# A nanobody against a bacterial cysteine methyltransferase

Here is our target, a bacterial cysteine methyltransferase: MDRAQFYKEVYSITKEIPYGNVFTYGKIAQLIGNPQYSRMVGQALSYAPKEEDLPCHRVVNSQGRLVPSWQKQKELLEKEGITFKRNGCVNMSKHLWDITGSLTSTIGISPTSATWQ

And here is the starting nanobody: QVQLVESGGALVQPGGSLRLSCAASGFTSGVILARWYRQAPGKEREWVAYIGISPSNTSYEDSVKGRFTISRDDARNTVYLQMNSLKPEDTAVYYCAKSFLGPDGSVYTSWGQGTQVTVSS

Co-folded model of the target and the binder:
């Protein structure tokens, strides 16, 4: 996969994270079809074009841990109503984007059980 | 595994238009996002267009912006690529790829076999 294409896909997915929700590096990598590339997702977000005004602050690790060197990230998330556990991680059970719910509400399609594979 | 079938590829003159379709069989829901790729002879496969969960969240490779439009019809389980103002350099096999949410909560990506687009006088 070309690096420029991977970056564009990371940015396109990041745009979809709703206000008041978070998503993870690993889940973005999974949506791109390369679940092993979660570190490359982090690299892509660090180079996000400033003019795109992407909600990069909504991307956290699987435990809800913020970027340690990004002091403003917590403030941005709190303005959106996101709550944190005592250890400083996002309350993922409340705020993790349920992509299934977005499919249902956006396009009226419910996931169904199907025989795959 | 979901099977994808591309259709709509043809021989057209420069400046012409085509609409490609990518239909999925085996279920009616679970499509998260979709992409079109193309591969010209002797070249690497390149990304052309992306459509996300929100139908308005689209992205395009620079050389096709303004000429190509990706869309989705989830009731028909089909993704389209409308190609206008076609140029000889658009000649390629066009592939769709769809990412689906499986019953176990995993994300799967399926590819079609491709449809040939030839733009020539």
């Amino acid at each position: 996969m070309d690096r420029a294409q991977f970056y564009k896909e990371v940015y396109s997915i990041t745009k979809e994270i709703p206000y008041g929700n978070v998503f993870t590096y690993g889940k973005i990598a999974q949506l791109i079809g390369n679940p092993q590339y979660s570190r490359m997702v982090g690299q892509a977000l660090s180079y996000a074009p400033k003019e795109e005004d992407l909600p990069c602050h909504r991307v956290v690790n699987s435990q809800g841990r913020l970027v340690p060197s990004w002091q403003k990230q917590k403030e941005l998330l709190e303005k959106e109503g996101i709550t944190f556990k005592r250890n400083g991680c996002v309350n993922m059970s409340k705020h993790l984007w349920d992509i299934t719910g977005s499919l249902t509400s956006t396009i009226g399609i419910s996931p169904t059980s199907a025989t795959w594979q | 595994q979901v099977q994808l079938v591309e259709s709509g590829g043809a021989l057209v003159q420069p400046g012409g238009s085509l609409r490609l379709s990518c239909a999925a069989s085996g279920f009616t829901s679970g499509v998260i996002l979709a992409r079109w790729y193309r591969q010209a002879p002797g070249k690497e496969r390149e990304w052309v267009a992306y459509i996300g969960i929100s139908p308005s969240n689209t992205s395009y490779e620079d050389s096709v912006k303004g000429r190509f439009t990706i869309s989705r019809d989830d009731a028909r389980n089909t993704v389209y690529l409308q190609m206008n103002s076609l140029k000889p350099e658009d000649t390629a096999v066009y592939y769709c790829a769809k990412s689906f949410l499986g019953p176990d909560g995993s994300v799967y990506t399926s590819w079609g076999q491709g449809t040939q687009v030839t733009v020539s006088s």

Numbering runs sequentially along each chain, with no antibody scheme. Every structure and binding outcome here is a computer prediction, not a measurement.

The site includes a polar helical face of the target, with Q5, K8, E9, S12 and E16, a patch from Q30 to I32, and a largely nonpolar stretch from W97 to W116. Each mutant is made from the working design, our best so far, and its substitutions carry forward only if it improves on that design.

## The CDR loops and the nonpolar surface

We begin with I53K, which is predicted to underperform the working design. In CDR2, I53 nestles against the target's W97, I99, S102 and L103, while its backbone hydrogen-bonds to target E16. With lysine, no reliable binding arrangement emerges, probably because a charge is costly in such greasy surroundings.

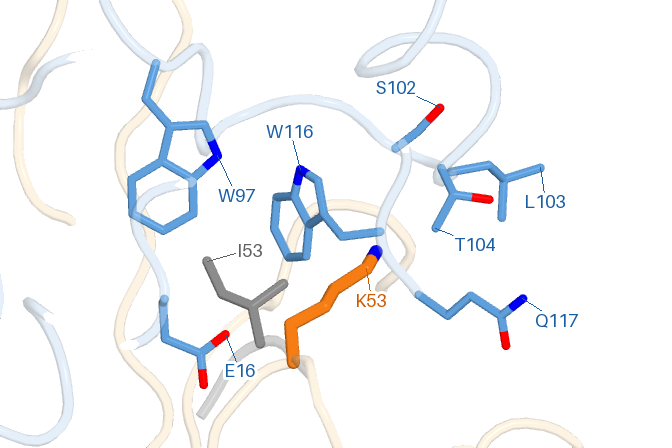
I53K near target E16, W97, S102 and L103, with the old side chain gray, the new one orange and target residues blue. The close-ups each come from a single predicted structure, whose polar contacts are dashed; the text follows the consensus of the predictions, so the two can differ.

I'd call F100Y with V107A neutral for predicted binding. The binder shifts, and CDR3 position 100 trades target W116 for I109, while the smaller A107 still reaches target Q30 and L31. New packing elsewhere, including binder I32 on target L103, may offset what is lost.

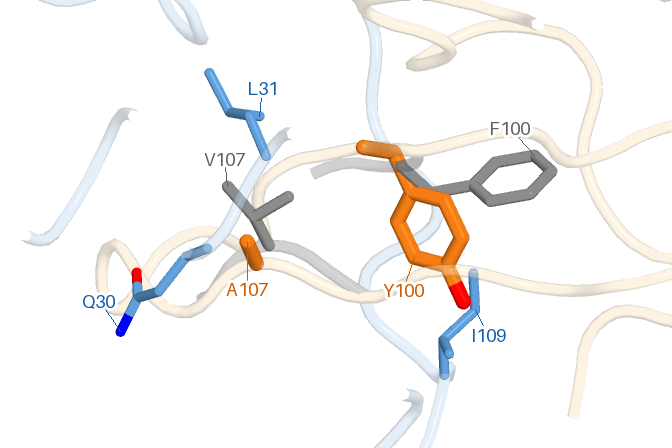
F100Y and V107A near target Q30, L31 and I109, with the old binder laid onto the new pose.

I32Y with V107W is likely detrimental to binding. The binder's I32, in CDR1, rests on target L31 and I99, and V107 also leans on that L31. The mutant has no convincing fit. Two aromatic rings may crowd this patch, though we can't separate their effects.

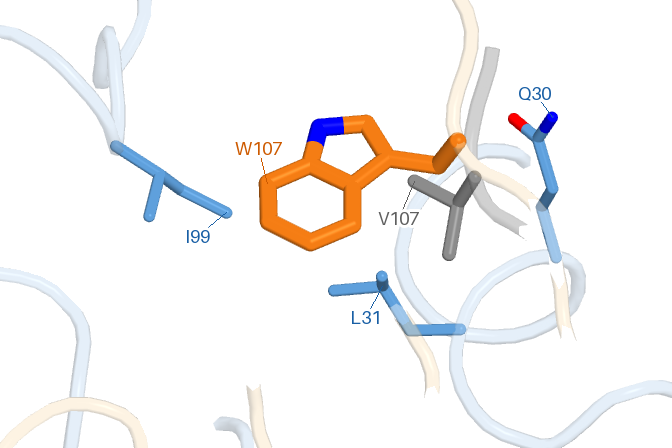
V107W beside target Q30, L31 and I99.

Next is G52H, and the computed verdict is a large loss. This CDR2 glycine only grazes target E16, yet histidine leaves the complex without a dependable structure. I infer that there is little room here for a ring.

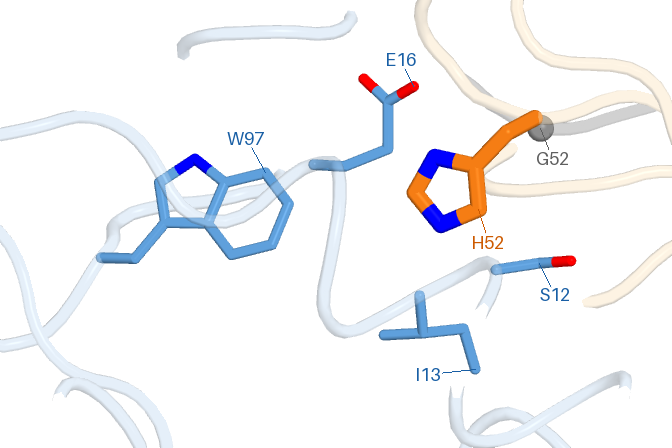
G52H with target S12, I13, E16 and W97.

Versus the working design, L33Y with I53F is expected to bind worse. In CDR1, L33 lies against target I13 and L31, while I53 occupies the patch around target W97. The mutant's placement is uncertain, perhaps because flat rings fit poorly where branched chains sit.

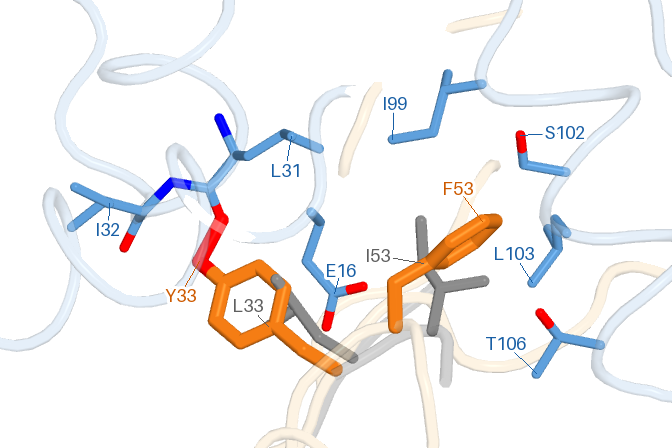
L33Y and I53F among target E16, L31, I32, I99 and L103.

The mutant with I32D and L101H loses heavily on predicted affinity. Binder I32 covers target L31 and I99, and L101 in CDR3 meets target T100. With both made polar, no trustworthy complex forms in the model. Burying aspartate's charge is one plausible cause.

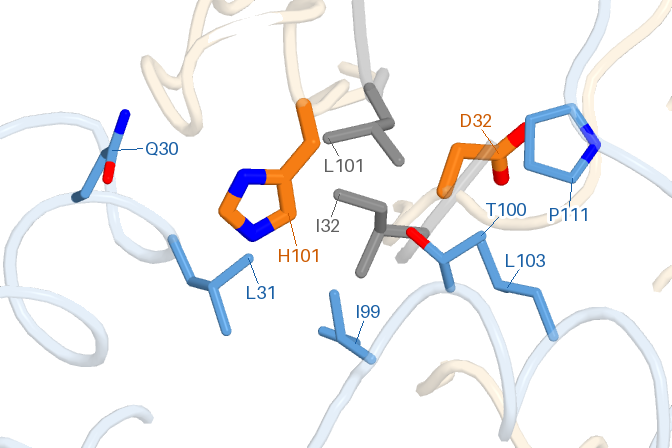
I32D and L101H, laid onto the earlier design's pose, near target L31, I99 and T100.

## The rim and the helical face

The binder with Y108F matches the working design in predicted binding. Neither ring at this CDR3 position keeps a lasting hold on the target, so the hydroxyl seems dispensable.

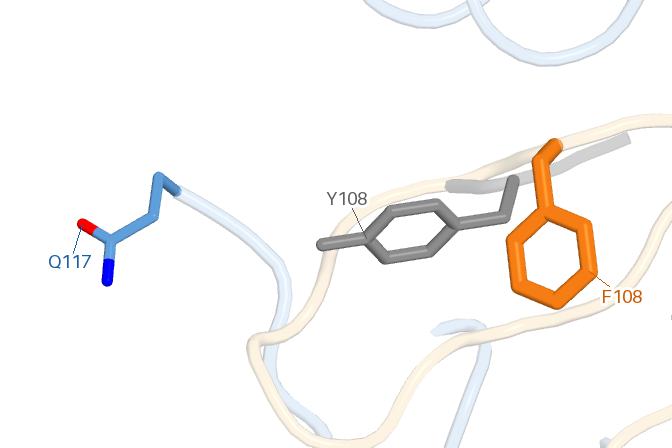
Y108F with target Q117.

I'd call F27S with S54D neutral for modelled binding. CDR1 gives up the packing of F27 on target W116, and CDR2 position 54 loses its backbone hydrogen bond to target E16, now merely brushing it. The contacts don't explain why this costs so little.

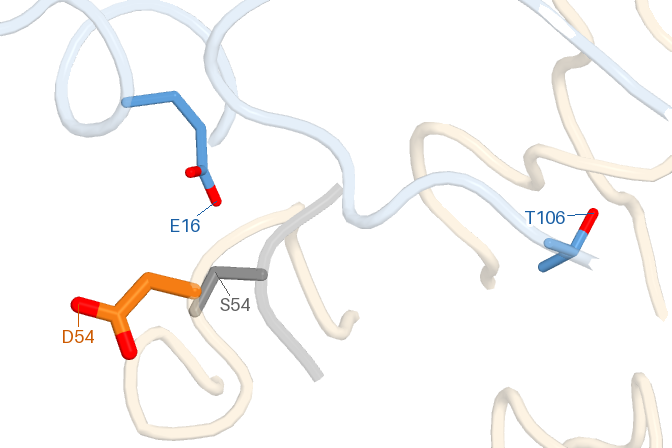
S54D near target E16 and T106.

Y50R with S106P is likely to harm binding. In CDR2, Y50 lies on target S12, while S106 in CDR3 hardly reaches target Q30. The mutant can't be placed with confidence. Losing the ring could be responsible, as could proline's constraint on the loop.

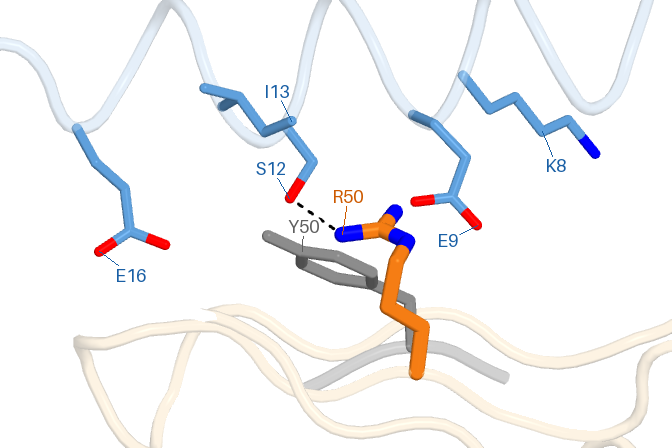
Y50R alongside target K8, E9, S12, I13 and E16.

## CDR3 and the patch around target L31

Now take T28D with S99R. The computed verdict is a gain, and both join the working design. Position 28 in CDR1 loses only a glancing touch on target I109. In CDR3, S99 scarcely reaches target L31, but arginine forms a salt bridge with target E9, hydrogen-bonds to the backbone of target L31 and I32, and packs against the latter.

A long, positive donor suits an acid beside backbone carbonyls, so I suspect the arginine, though it isn't tested alone. The binder also shifts, adding CDR3 hydrogen bonds to target Q30 and T115 while its L33 leaves target I13.

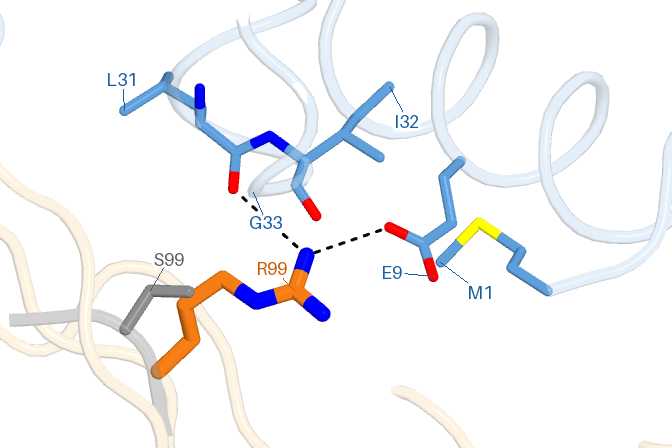
S99R with target E9, L31, I32 and G33.

Versus this working design, I32L with L101I is predicted to bind far worse. Beforehand, binder I32 contacts target L31, and L101 contacts target L103 and W116. Afterwards there is no reliable fit. Both substitutions merely move a branch in the side chain, which suggests that shape matters beyond greasiness.

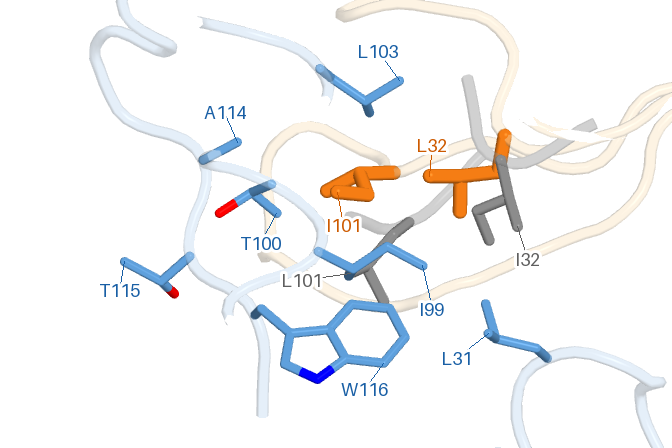
I32L and L101I near target L31, I99, L103 and W116.

The mutant with L101I and V107L wins on predicted affinity, and we keep both. I101 holds target L103 but releases W116, while the longer L107 extends from target Q30 to L31 and W116. Binder R99 loses its salt bridge, while binder R35 regains a hydrogen bond to the backbone of target I32. Since L101I is acceptable here, I32L becomes the likelier culprit in the previous mutant.

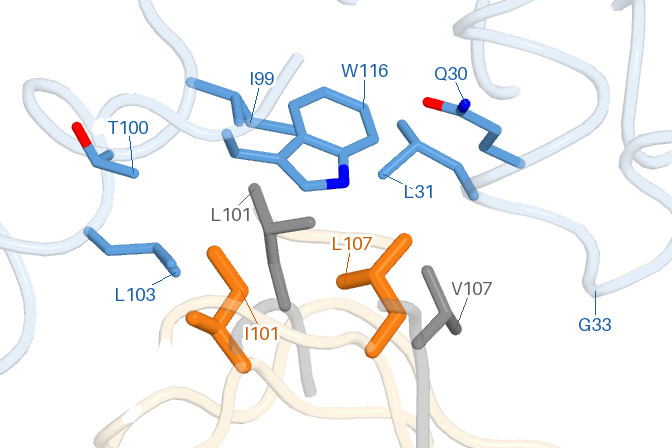
L101I and V107L among target Q30, L31, L103 and W116.

The binder with L107V and Y108F is expected to underperform the working design badly. Valine keeps target Q30 and L31 but loses W116, and the binder shifts, breaking R35's hydrogen bond to the target backbone. Position 108 still makes no stable contact, and Y108F alone is neutral in the starting design, so leucine's reach probably matters.

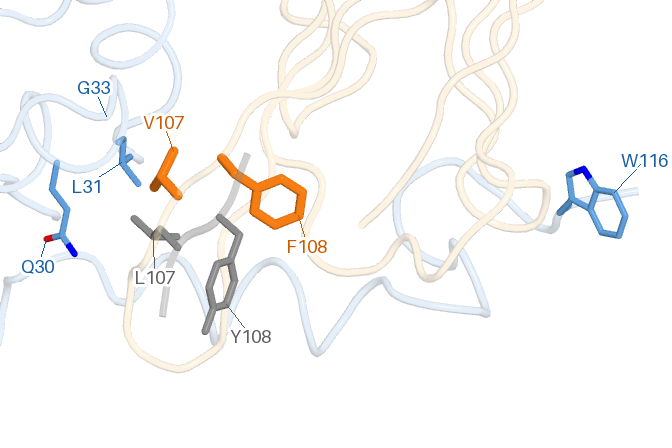
L107V and Y108F with target Q30, L31, G33 and W116.

I'd call I53Y with R99I a heavy loser for predicted binding. It replaces the isoleucine against target W97, I99 and L103, along with the arginine bonded to the backbone of target Q30 and L31. No credible complex remains. An isoleucine side chain can't donate those bonds, but tyrosine's bulk may hurt too.

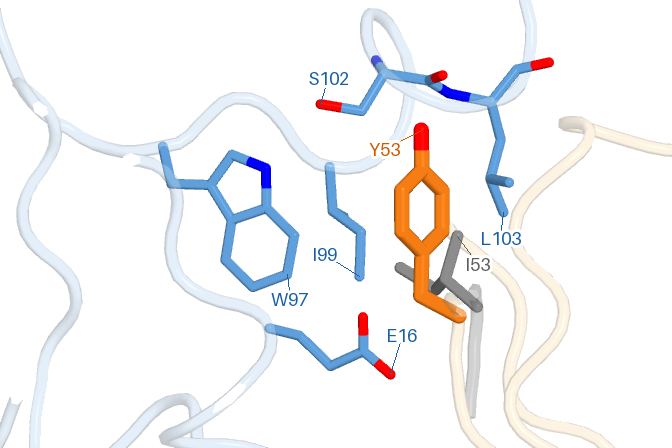
I53Y beside target E16, W97, I99 and L103.

S29I with L107R is likely very detrimental to binding. S29 in CDR1 touches target I109, and L107 spans target Q30, L31 and W116. The mutant finds no settled position. Charge on that mostly nonpolar surface is a reasonable suspect, although S29I may contribute.

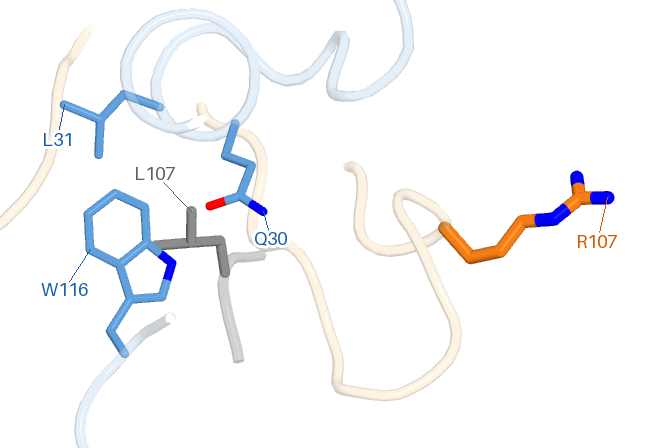
L107R, laid onto the earlier design's pose, near target Q30, L31 and W116.

For I53F with R99I, the computed verdict is a large loss. F53 keeps the backbone bond to target E16 and still meets W97 and I99, but leaves L103 for E16 and L31. Binder I99 rests on target L31 without arginine's hydrogen bonds, and CDR1 loses packing on target L31 and I109. Either substitution could be to blame.

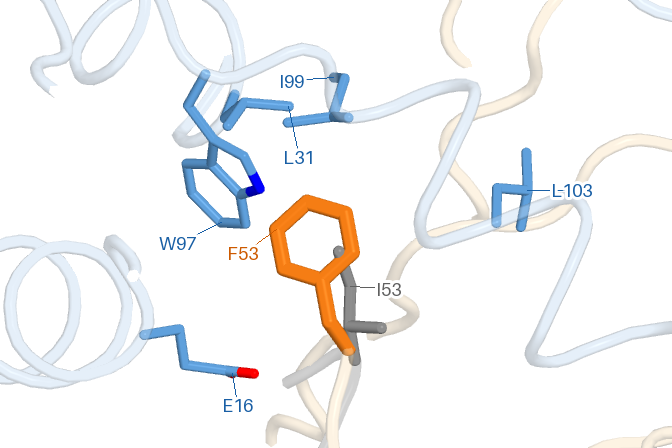
I53F among target E16, L31, W97, I99 and L103.

## The base of CDR1 and the neighbouring loops

Versus the working design, R35Q is predicted to bind far worse. At the end of CDR1, R35 forms a salt bridge with target E9 and hydrogen-bonds to the backbone of target I32. Shorter, neutral glutamine yields no dependable complex, so charge and reach both plausibly count.

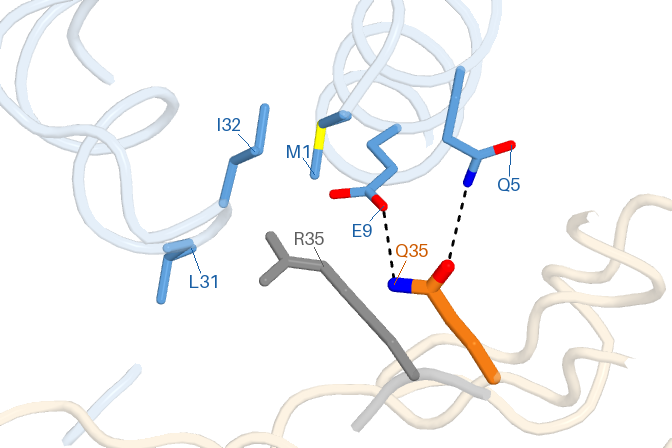
R35Q with target Q5, E9, L31 and I32.

The A34S mutant wins on predicted affinity and becomes the working design. Neither side chain at this CDR1 position steadily touches the target. Elsewhere, binder I32 regains target I99, and framework R72 and D74 hydrogen-bond to target T104, while packing on target I107 and I109 is lost. The effect looks indirect, perhaps through how the loop sits.

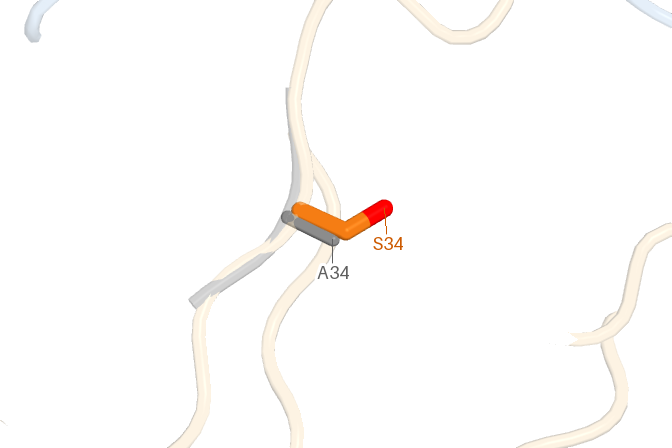
A34S, with no target residue close enough to be drawn.

The binder with I53Y and G102I is predicted to fall far short of the working design. Y53 retains target I99, S102 and L103, but loses W97 and the backbone bond to E16. The framework's bonds to target T104 also disappear. CDR3 position 102 has no lasting contact either way, though replacing glycine could strain the loop.

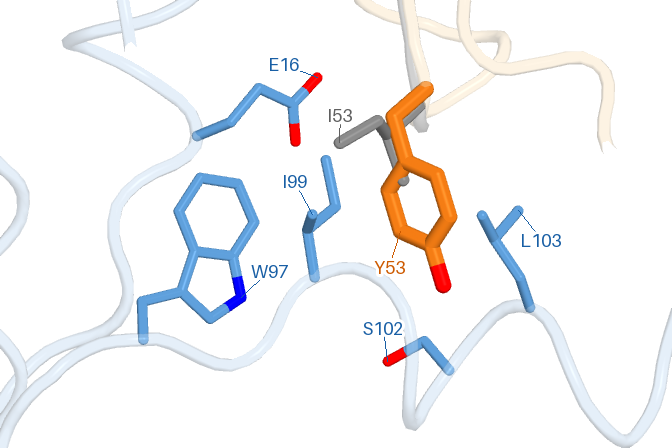
I53Y near target E16, W97, I99, S102 and L103.

## The whole interface

The best design carries T28D, A34S, S99R, L101I and V107L. It is predicted to bind far better than the start, with a confidently modelled interface.

Here is its sequence: QVQLVESGGALVQPGGSLRLSCAASGFDSGVILSRWYRQAPGKEREWVAYIGISPSNTSYEDSVKGRFTISRDDARNTVYLQMNSLKPEDTAVYYCAKRFIGPDGSLYTSWGQGTQVTVSS

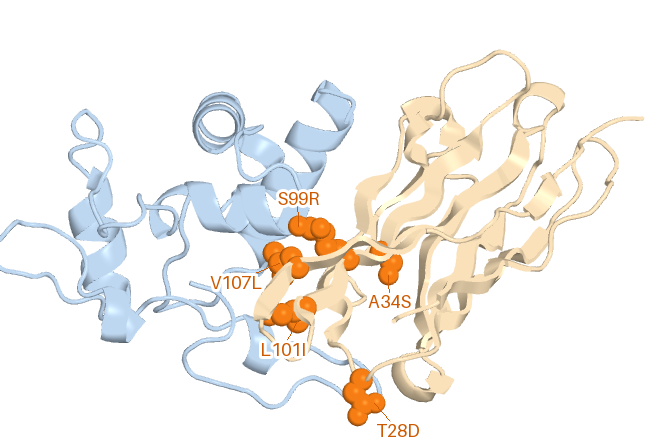
The final complex, with the target pale blue, the binder pale orange and side chains that differ from the start as orange spheres.

So what does this target want? The predictions favor arginine at binder position 35, paired with target E9, and probably another at 99, donating hydrogen bonds to the backbone of target Q30 and L31. Along the target's polar helix, the binder's aromatic Y37, W47 and Y50 supply packing, while N57, S59 and D62 supply polar partners, though of these only Y50 is ever varied.

On the nonpolar surface, they favor branched aliphatic side chains: isoleucine at binder 53 against target W97 and L103, isoleucine at 32 against target L31 and I99, and leucine at 107 reaching target W116, which I101 also meets. They also prefer glycine to histidine at binder 52, and serine to alanine at 34.

The predictions argue against lysine at binder 53 and glutamine at 35. Less directly, because the evidence comes from paired substitutions, they discourage rings at 53, isoleucine at 99, charges or large aromatics at 32 and 107, and even leucine at 32.